Q: What is the target, and where does the binder sit?

A: It is a bacterial protein of the pyridoxamine 5'-phosphate oxidase family. The binder, a 67-residue minibinder, covers a site made of strands, short helices and loops.

Q: Here is the target sequence: MLPEKLLEVLKHEGVVSITTWANNEAHVTNTWNSYLKVDGDDLWVPAAGLTSSENDLKVNNRAIVTLGAREVEGFNGYQGTGFRLECTTSFLTEGEIFDKMYAEYPFINRVLVLHVQSAKQLL

And here is the starting binder: EEPLSDPEARALFDEAVRLQKEVERTGSPAAAARRAEIDARLRREMKRRGAPPPPEGTSILFAFTDD

This is the structural model for those sequences.
């Protein structure tokens, strides 16, 4: 059950940052709010490249994700809010989810599924 | 304008990535122009397929780069 405020953030454009790590090194990749598709507690990310992130995720399947939107009201009435998500991950190279994303993004070679374990609003 | 086949779209994307690396290394105006052309073509194809395009004025590569 993703927070309603997070779903509101996802209706506005912004940058999504996805951080993975292994061997005492972190790697960061980005996408857009508008590219994420919501499926229950999961977020689908169309993926091409992401070699360093994928290598980290073979070591441990965890990711920290941040995103925000300038248009969404945060705590105390300030304009703009965002979230820190703690996720486990899966990569899909085939199947219904992959086919749906591939139809829209023909240059991807996989879908990164973010299984959201916690979502914390930041400001 | 004819739709891109899936292999054609992937080939253009890979070429755009290679050209961007060349621009970063050499500053080649020709590589920059070709990369921009590919960027525009892929944006139109994403729109044709009903995908959200990258925000106006941004590169399609932003959401798919690797560090």

How are substitutions in the binder judged?

A: Structures and binding outcomes alike are computed, not measured. Each trial alters the best design so far, the incumbent, and is compared with it.

Q: The first trial is Arg10Gln with Thr65Val. Arg10, in helix 1, hydrogen-bonds to target Tyr102 and lies against Phe107; loop residue Thr65 grazes target Thr29 and Leu50. Is binding tighter or looser?

A: Neither; predicted binding is about the same, so the start stays. Gln10 keeps the hydrogen bond but leaves Phe107, while Val65's backbone bonds to Thr29. These changes may offset each other.

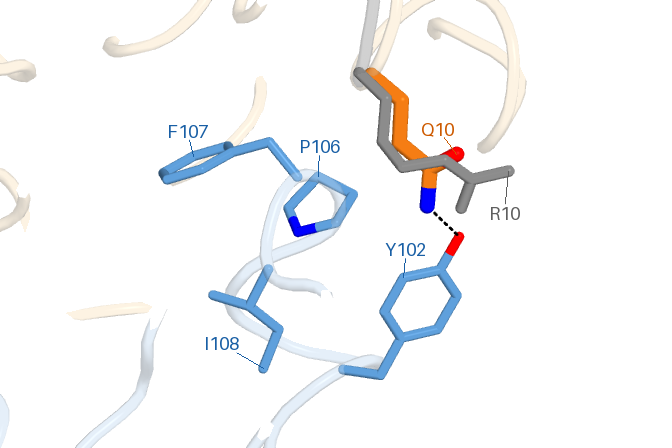
Arg10Gln near target Tyr102 and Phe107, with the old side chain gray, the new one orange and target residues blue. These views use one predicted model apiece and draw its polar contacts as dashes; only those that persist from model to model count as bonds in the text.

Q: Phe13, in helix 1, rests on target Ala48 and Phe107. Does Phe13Val make the binder stickier?

A: No, it is predicted to be less sticky, and has no reliable placement. Valine is probably too short to replace the ring's nonpolar contact.

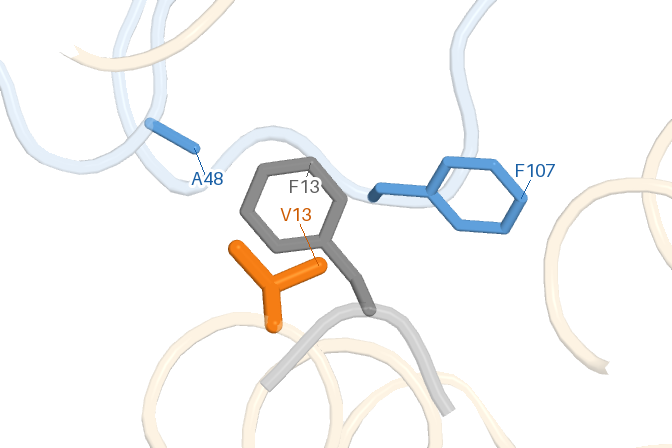
Phe13Val beside target Ala48 and Phe107.

Q: In helix 3, Ile60 touches target Phe107, and Ala63 meets target Thr31 and Tyr35. Does Ile60Arg with Ala63Ile bind better?

A: No, predicted binding is far worse, with no dependable pose. A charge in a nonpolar patch, crowding at position 63, or both could be responsible.

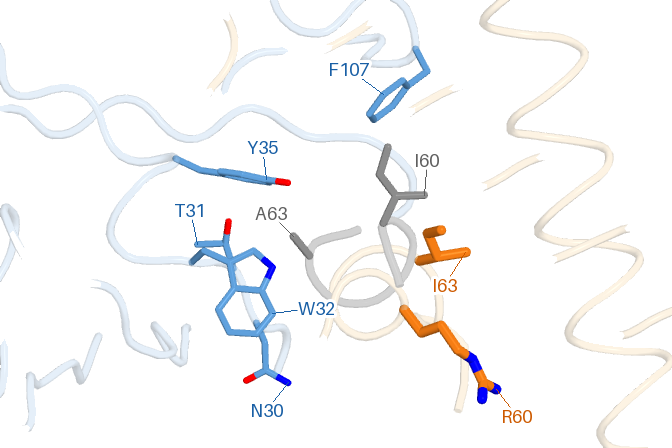
Ile60Arg and Ala63Ile laid onto the incumbent's pose, near target Thr31, Tyr35 and Phe107.

Q: Asp6, in helix 1, contacts target Tyr102; terminal Asp67 touches target His27 and bonds to Val28's backbone. What is the net effect of Asp6Leu with Asp67Thr?

A: No net effect is predicted, so neither is kept. Leu6 still meets Tyr102, and Thr67 retains the backbone bond while leaning on Val28, so they seem to fill similar roles.

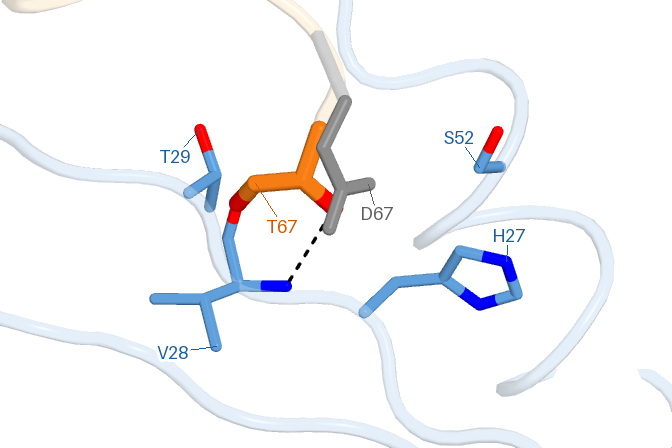
Asp67Thr beside target His27 and Val28.

Q: Arg49, in helix 2, lies against target Pro106. Phe64, in helix 3, nestles among target Tyr35, Pro46, Ala48, Tyr105 and Phe107. Is Arg49Leu with Phe64Ile an improvement?

A: No, a predicted regression, with an uncertain pose. Isoleucine may fill that aromatic pocket poorly, though losing the arginine could also matter.

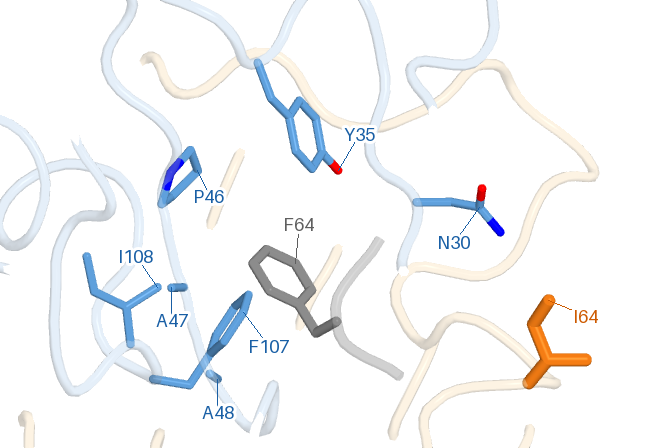
Phe64Ile laid onto the incumbent's pose, among target Tyr35, Pro46 and Phe107.

Q: Arg49Lys with Ala63Thr changes the residues touching target Pro106, Thr31 and Tyr35. Tighter or looser?

A: Looser, by prediction, and the new contacts cannot be placed with confidence. Lysine preserves the charge, so arginine's shape may matter, or branched threonine may not fit.

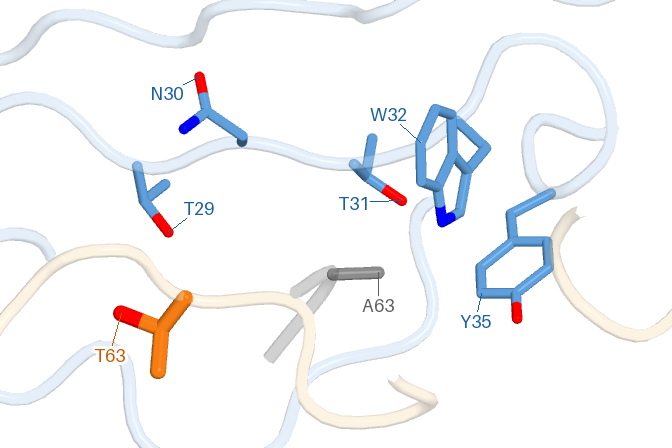
Ala63Thr laid onto the incumbent's pose, near target Thr31 and Tyr35.

Q: Does Arg49Tyr with Ile60Val, at the contacts with target Pro106 and Phe107 respectively, make it stickier?

A: No, less sticky in the prediction, so the start remains the incumbent. No trustworthy pose emerges; losing arginine's reach or trimming the nonpolar contact might be the cause.

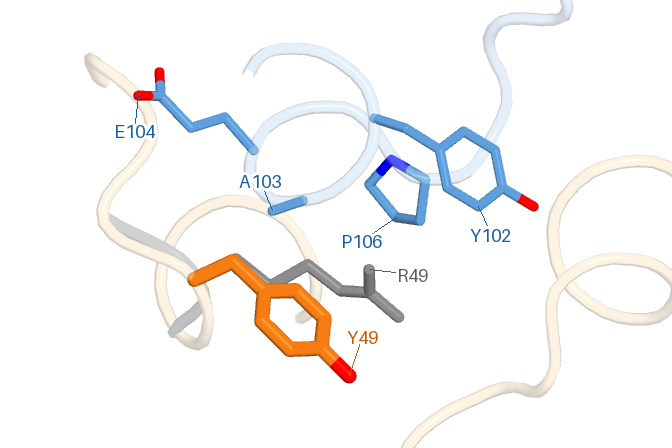
Arg49Tyr near target Glu104 and Pro106.

Q: Asp6Asn with Asp67Asn neutralizes the aspartates by target Tyr102 and by target His27 and Val28. Does it bind better?

A: Yes, predicted binding rises greatly, and this becomes the incumbent. Asn6 bonds to Tyr102's backbone and also touches target Pro106, while Asn67 keeps the Val28 bond. Binder Phe64 and Asp66 gain hydrogen bonds to target Gly49 and Ser52 respectively. Unlike aspartate, an amide side chain can donate hydrogen bonds, which may help, but neither substitution is tested alone.

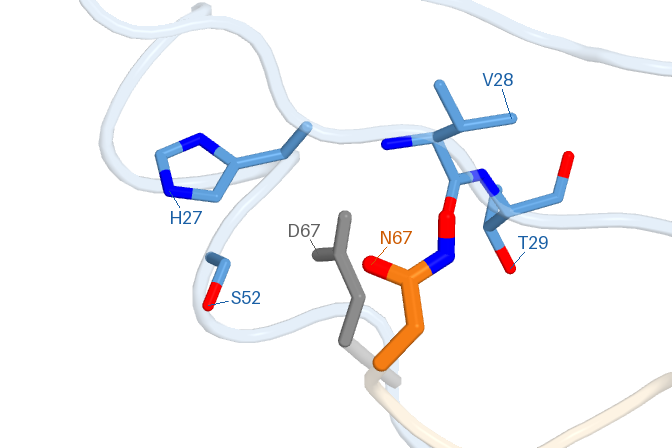
Asp67Asn near target His27, Val28 and Ser52.

Q: Gln20, in helix 1, has no lasting contact with the target. What is the net effect of Gln20Asn?

A: A net gain in predicted binding, and it is carried forward. Asn20 also stays clear of the target. Binder Arg10 and Asp66 gain bonds to the backbone of target Ala48 and Gly49, while Asn67 lets go of target Val28. Any effect appears indirect, and the contacts do not explain it.

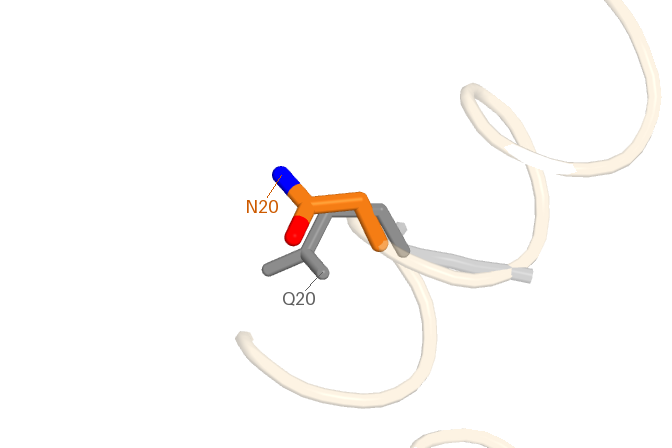
Gln20Asn, with no target residue close enough to draw.

Q: Lys47, in helix 2, likewise lacks a stable target contact. Is Lys47Val an improvement?

A: No; computed binding is neither better nor worse, and the incumbent stands. Valine does not engage the target either, which probably explains the indifference.

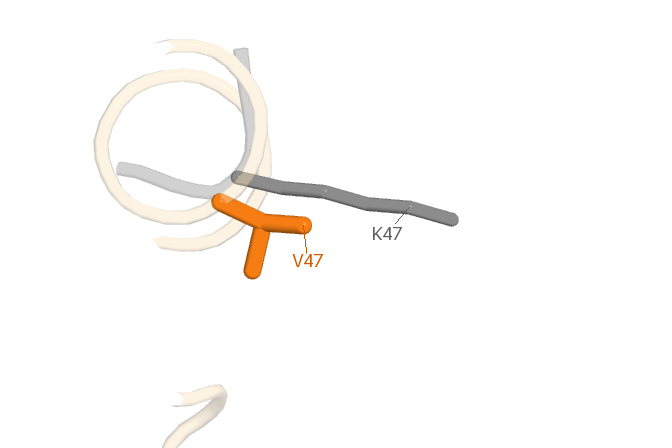
Lys47Val, with no target residue close enough to draw.

Q: Ala9, in helix 1, touches target Pro106. Arg49 now bonds to target Ala103's backbone and meets Glu104 and Pro106. Is Ala9Ser with Arg49Tyr tighter or looser?

A: Much looser, as modelled. Ser9 touches target Pro106 and Phe107. Tyr49 keeps the packing but lacks the backbone bond, and binder Asn6's bond shifts off target Tyr102's backbone to its side chain. Losing arginine's bond and its charge near Glu104 may be costly, though serine could contribute.

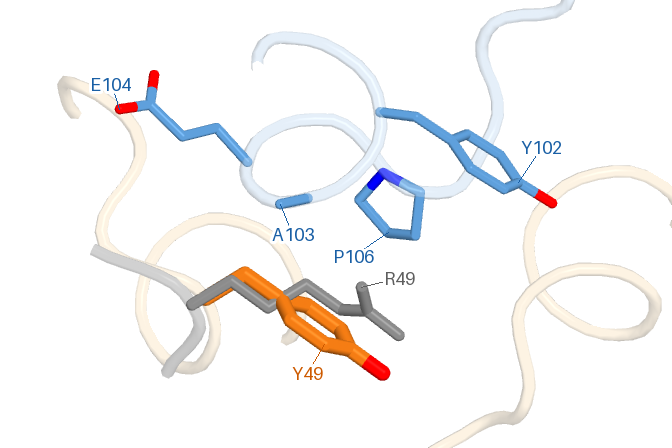
Arg49Tyr beside target Ala103, Glu104 and Pro106.

Q: Asp66, in the binder's tail, touches target Leu50 and bonds to the backbone of target Gly49, Thr51 and Ser52. Does Asp66Tyr make it stickier?

A: No, it is predicted to be far less sticky. Tyr66 rests on target Thr29 and Gly49 without those bonds. A small carboxylate probably suits the backbone amides at the start of this target helix as a bulky ring cannot.

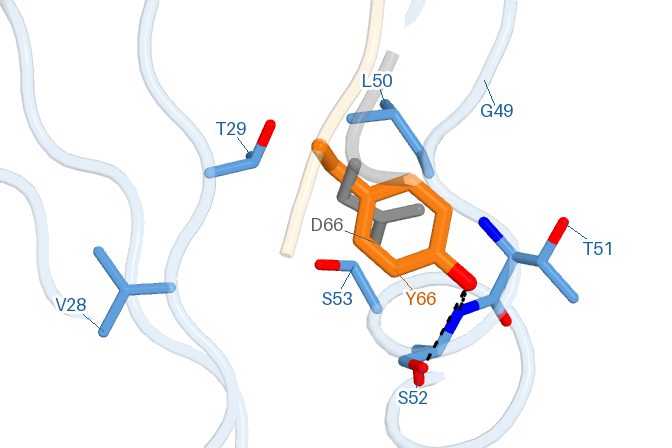
Asp66Tyr near target Thr29, Gly49, Thr51 and Ser52.

Q: Phe62, in helix 3, covers target Val15, Asn30 and Trp32. Does Phe62Gln, with Asp66Pro at that same bonding position in the tail, bind better?

A: No, predicted binding is far worse. Gln62 has no persistent contact, and Pro66 merely touches target Thr29. The lost aromatic packing and the lost hydrogen bonds are both plausible causes.

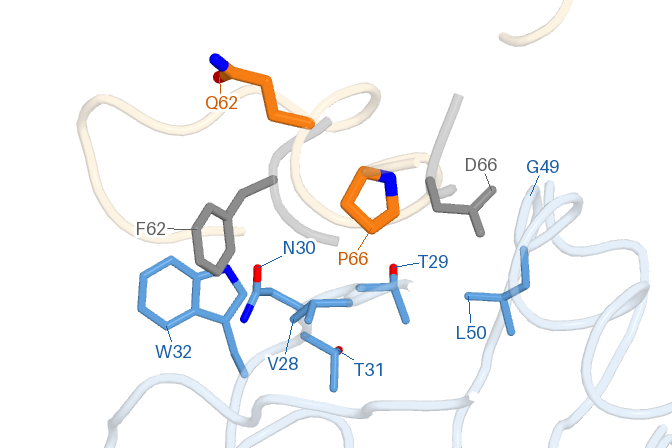
Phe62Gln and Asp66Pro near target Thr29, Asn30, Trp32 and Gly49.

Q: Asn6 bonds to target Tyr102's backbone, and Ala63 sits against target Thr31 and Tyr35. What is the net effect of Asn6Lys with Ala63Phe?

A: A large predicted loss. Lys6 touches Tyr102 without the bond. Phe63 spreads over target Val15, Asn30, Thr31 and Trp32, while binder Phe64 loses its bond to target Ala48 and its contact with Tyr105. The added ring may displace its neighbor, though the lysine may share responsibility.

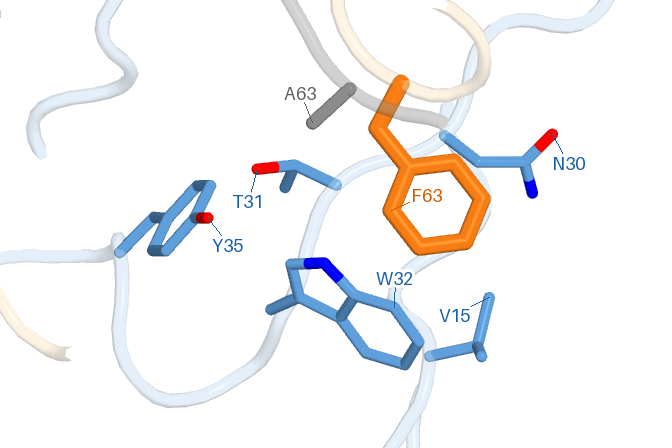
Ala63Phe among target Val15, Asn30, Thr31 and Trp32.

Q: Arg10 now bonds to the backbone of target Ala48 and Phe107 and touches Asn109; loop residue Gly50 only brushes target Glu104. Is Arg10Glu with Gly50Ile an improvement?

A: No, a large predicted regression, without a reliable pose. Glutamate cannot donate those bonds, and isoleucine may strain a turn that glycine allows.

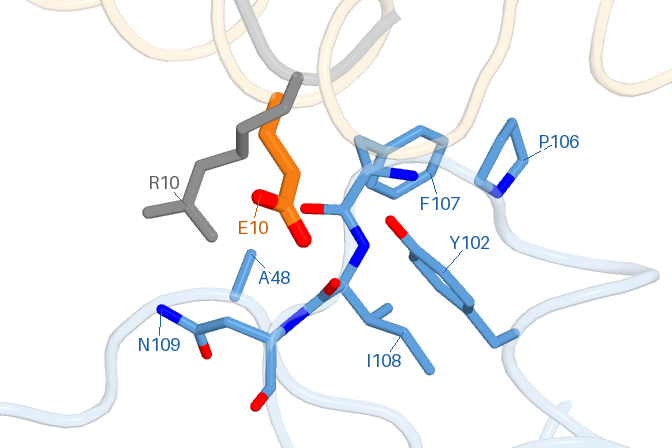
Arg10Glu laid onto the incumbent's pose, near target Ala48, Phe107 and Asn109.

Q: Asn6Ile with Phe64Leu replaces the amide bonded to target Tyr102 and the ring among target Tyr35, Pro46 and Phe107. Tighter or looser?

A: Far looser, by prediction, with the placement unresolved. Isoleucine's side chain cannot hydrogen-bond, and leucine lacks a flat aromatic face; either could matter.

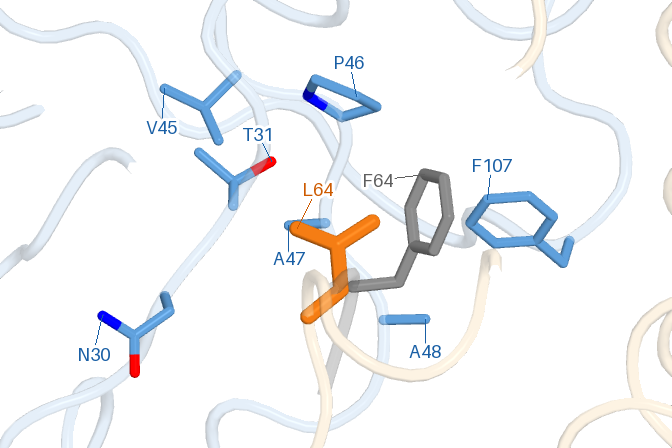
Phe64Leu near target Pro46, Ala48 and Phe107.

Q: Loop residue Ala51 touches target Glu104 and Tyr105, and Asp66 holds the backbone of target Thr51 and Ser52. Does Ala51Lys with Asp66Thr make it stickier?

A: No, much less sticky in the prediction. Lys51 bonds to target Ser34 and Tyr105. Thr66 bonds to target Gly49 but no longer to Thr51 or Ser52. That echoes the other Asp66 replacements, although the lysine's share is unknown.

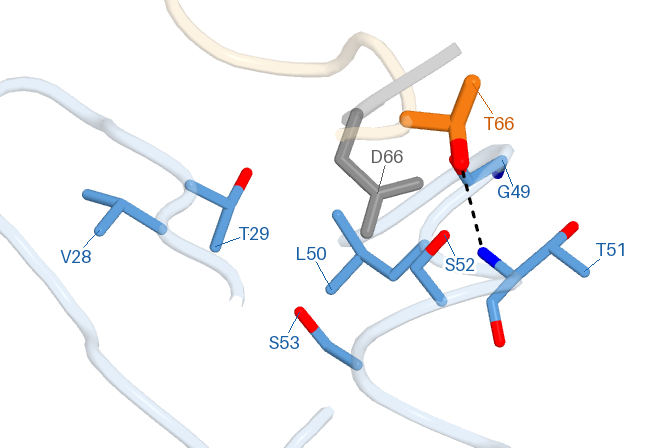
Asp66Thr beside target Gly49, Leu50, Thr51 and Ser52.

Q: Neither Ala16, in helix 1, nor Lys47 keeps contact with the target. Does Ala16Met with Lys47Val bind better?

A: Yes, predicted binding goes up, and both are kept. Neither new residue engages the target, but binder Phe64 gains packing against target Ala47 and Ala48 while losing its backbone bonds, and Arg10 loses its Ala48 bond. Lys47Val alone is neutral, which points to Met16, by itself or with Val47. It may alter the binder's internal packing; the contacts leave the reason open.

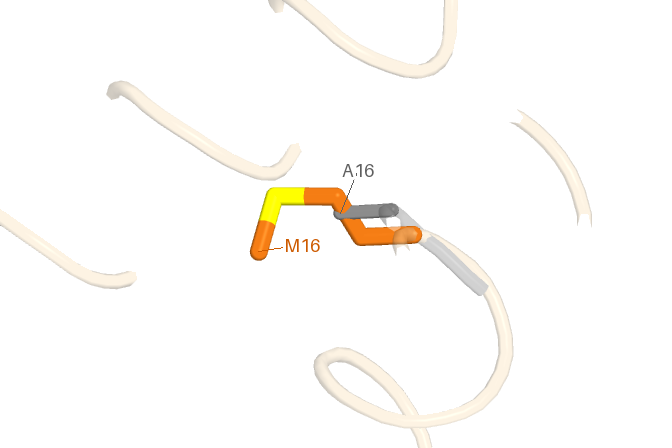
Ala16Met, with no target residue close enough to draw.

Q: Which design is best overall?

A: This incumbent, carrying Asp6Asn, Ala16Met, Gln20Asn, Lys47Val and Asp67Asn. It is predicted to bind far better than the start, with a confidently modelled interface.

Its sequence is: EEPLSNPEARALFDEMVRLNKEVERTGSPAAAARRAEIDARLRREMVRRGAPPPPEGTSILFAFTDN

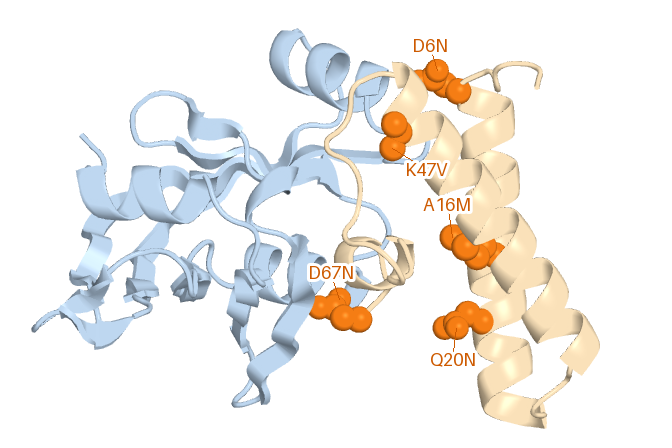
The whole final complex, target pale blue and binder pale orange, with side chains that differ from the start as orange spheres.

Q: So what does this target want from a binder?

A: The predictions favor an aromatic center: binder Phe13 against target Ala48 and Phe107, Phe62 over target Val15 and Trp32, and Phe64 in the pocket lined by target Tyr35, Pro46 and Phe107. Beside these, they favor nonpolar Ile60 and a small Ala63.

Around that center, they favor side chains that hydrogen-bond to the target's backbone: Asn6 to target Tyr102, Arg49 to target Ala103, Asp66 to target Thr51, and Asn67 to target Val28, Ser52 and Ser53. Helix 1 positions away from the interface, such as 16 and 20, can also help.

They disfavor shrinking the phenylalanines, enlarging Ala63, replacing Arg49 or Asp66, and placing an acid at position 10 or arginine at 60. Of these warnings, only those for Phe13 and Asp66 rest on single substitutions; the others are inferred from pairs.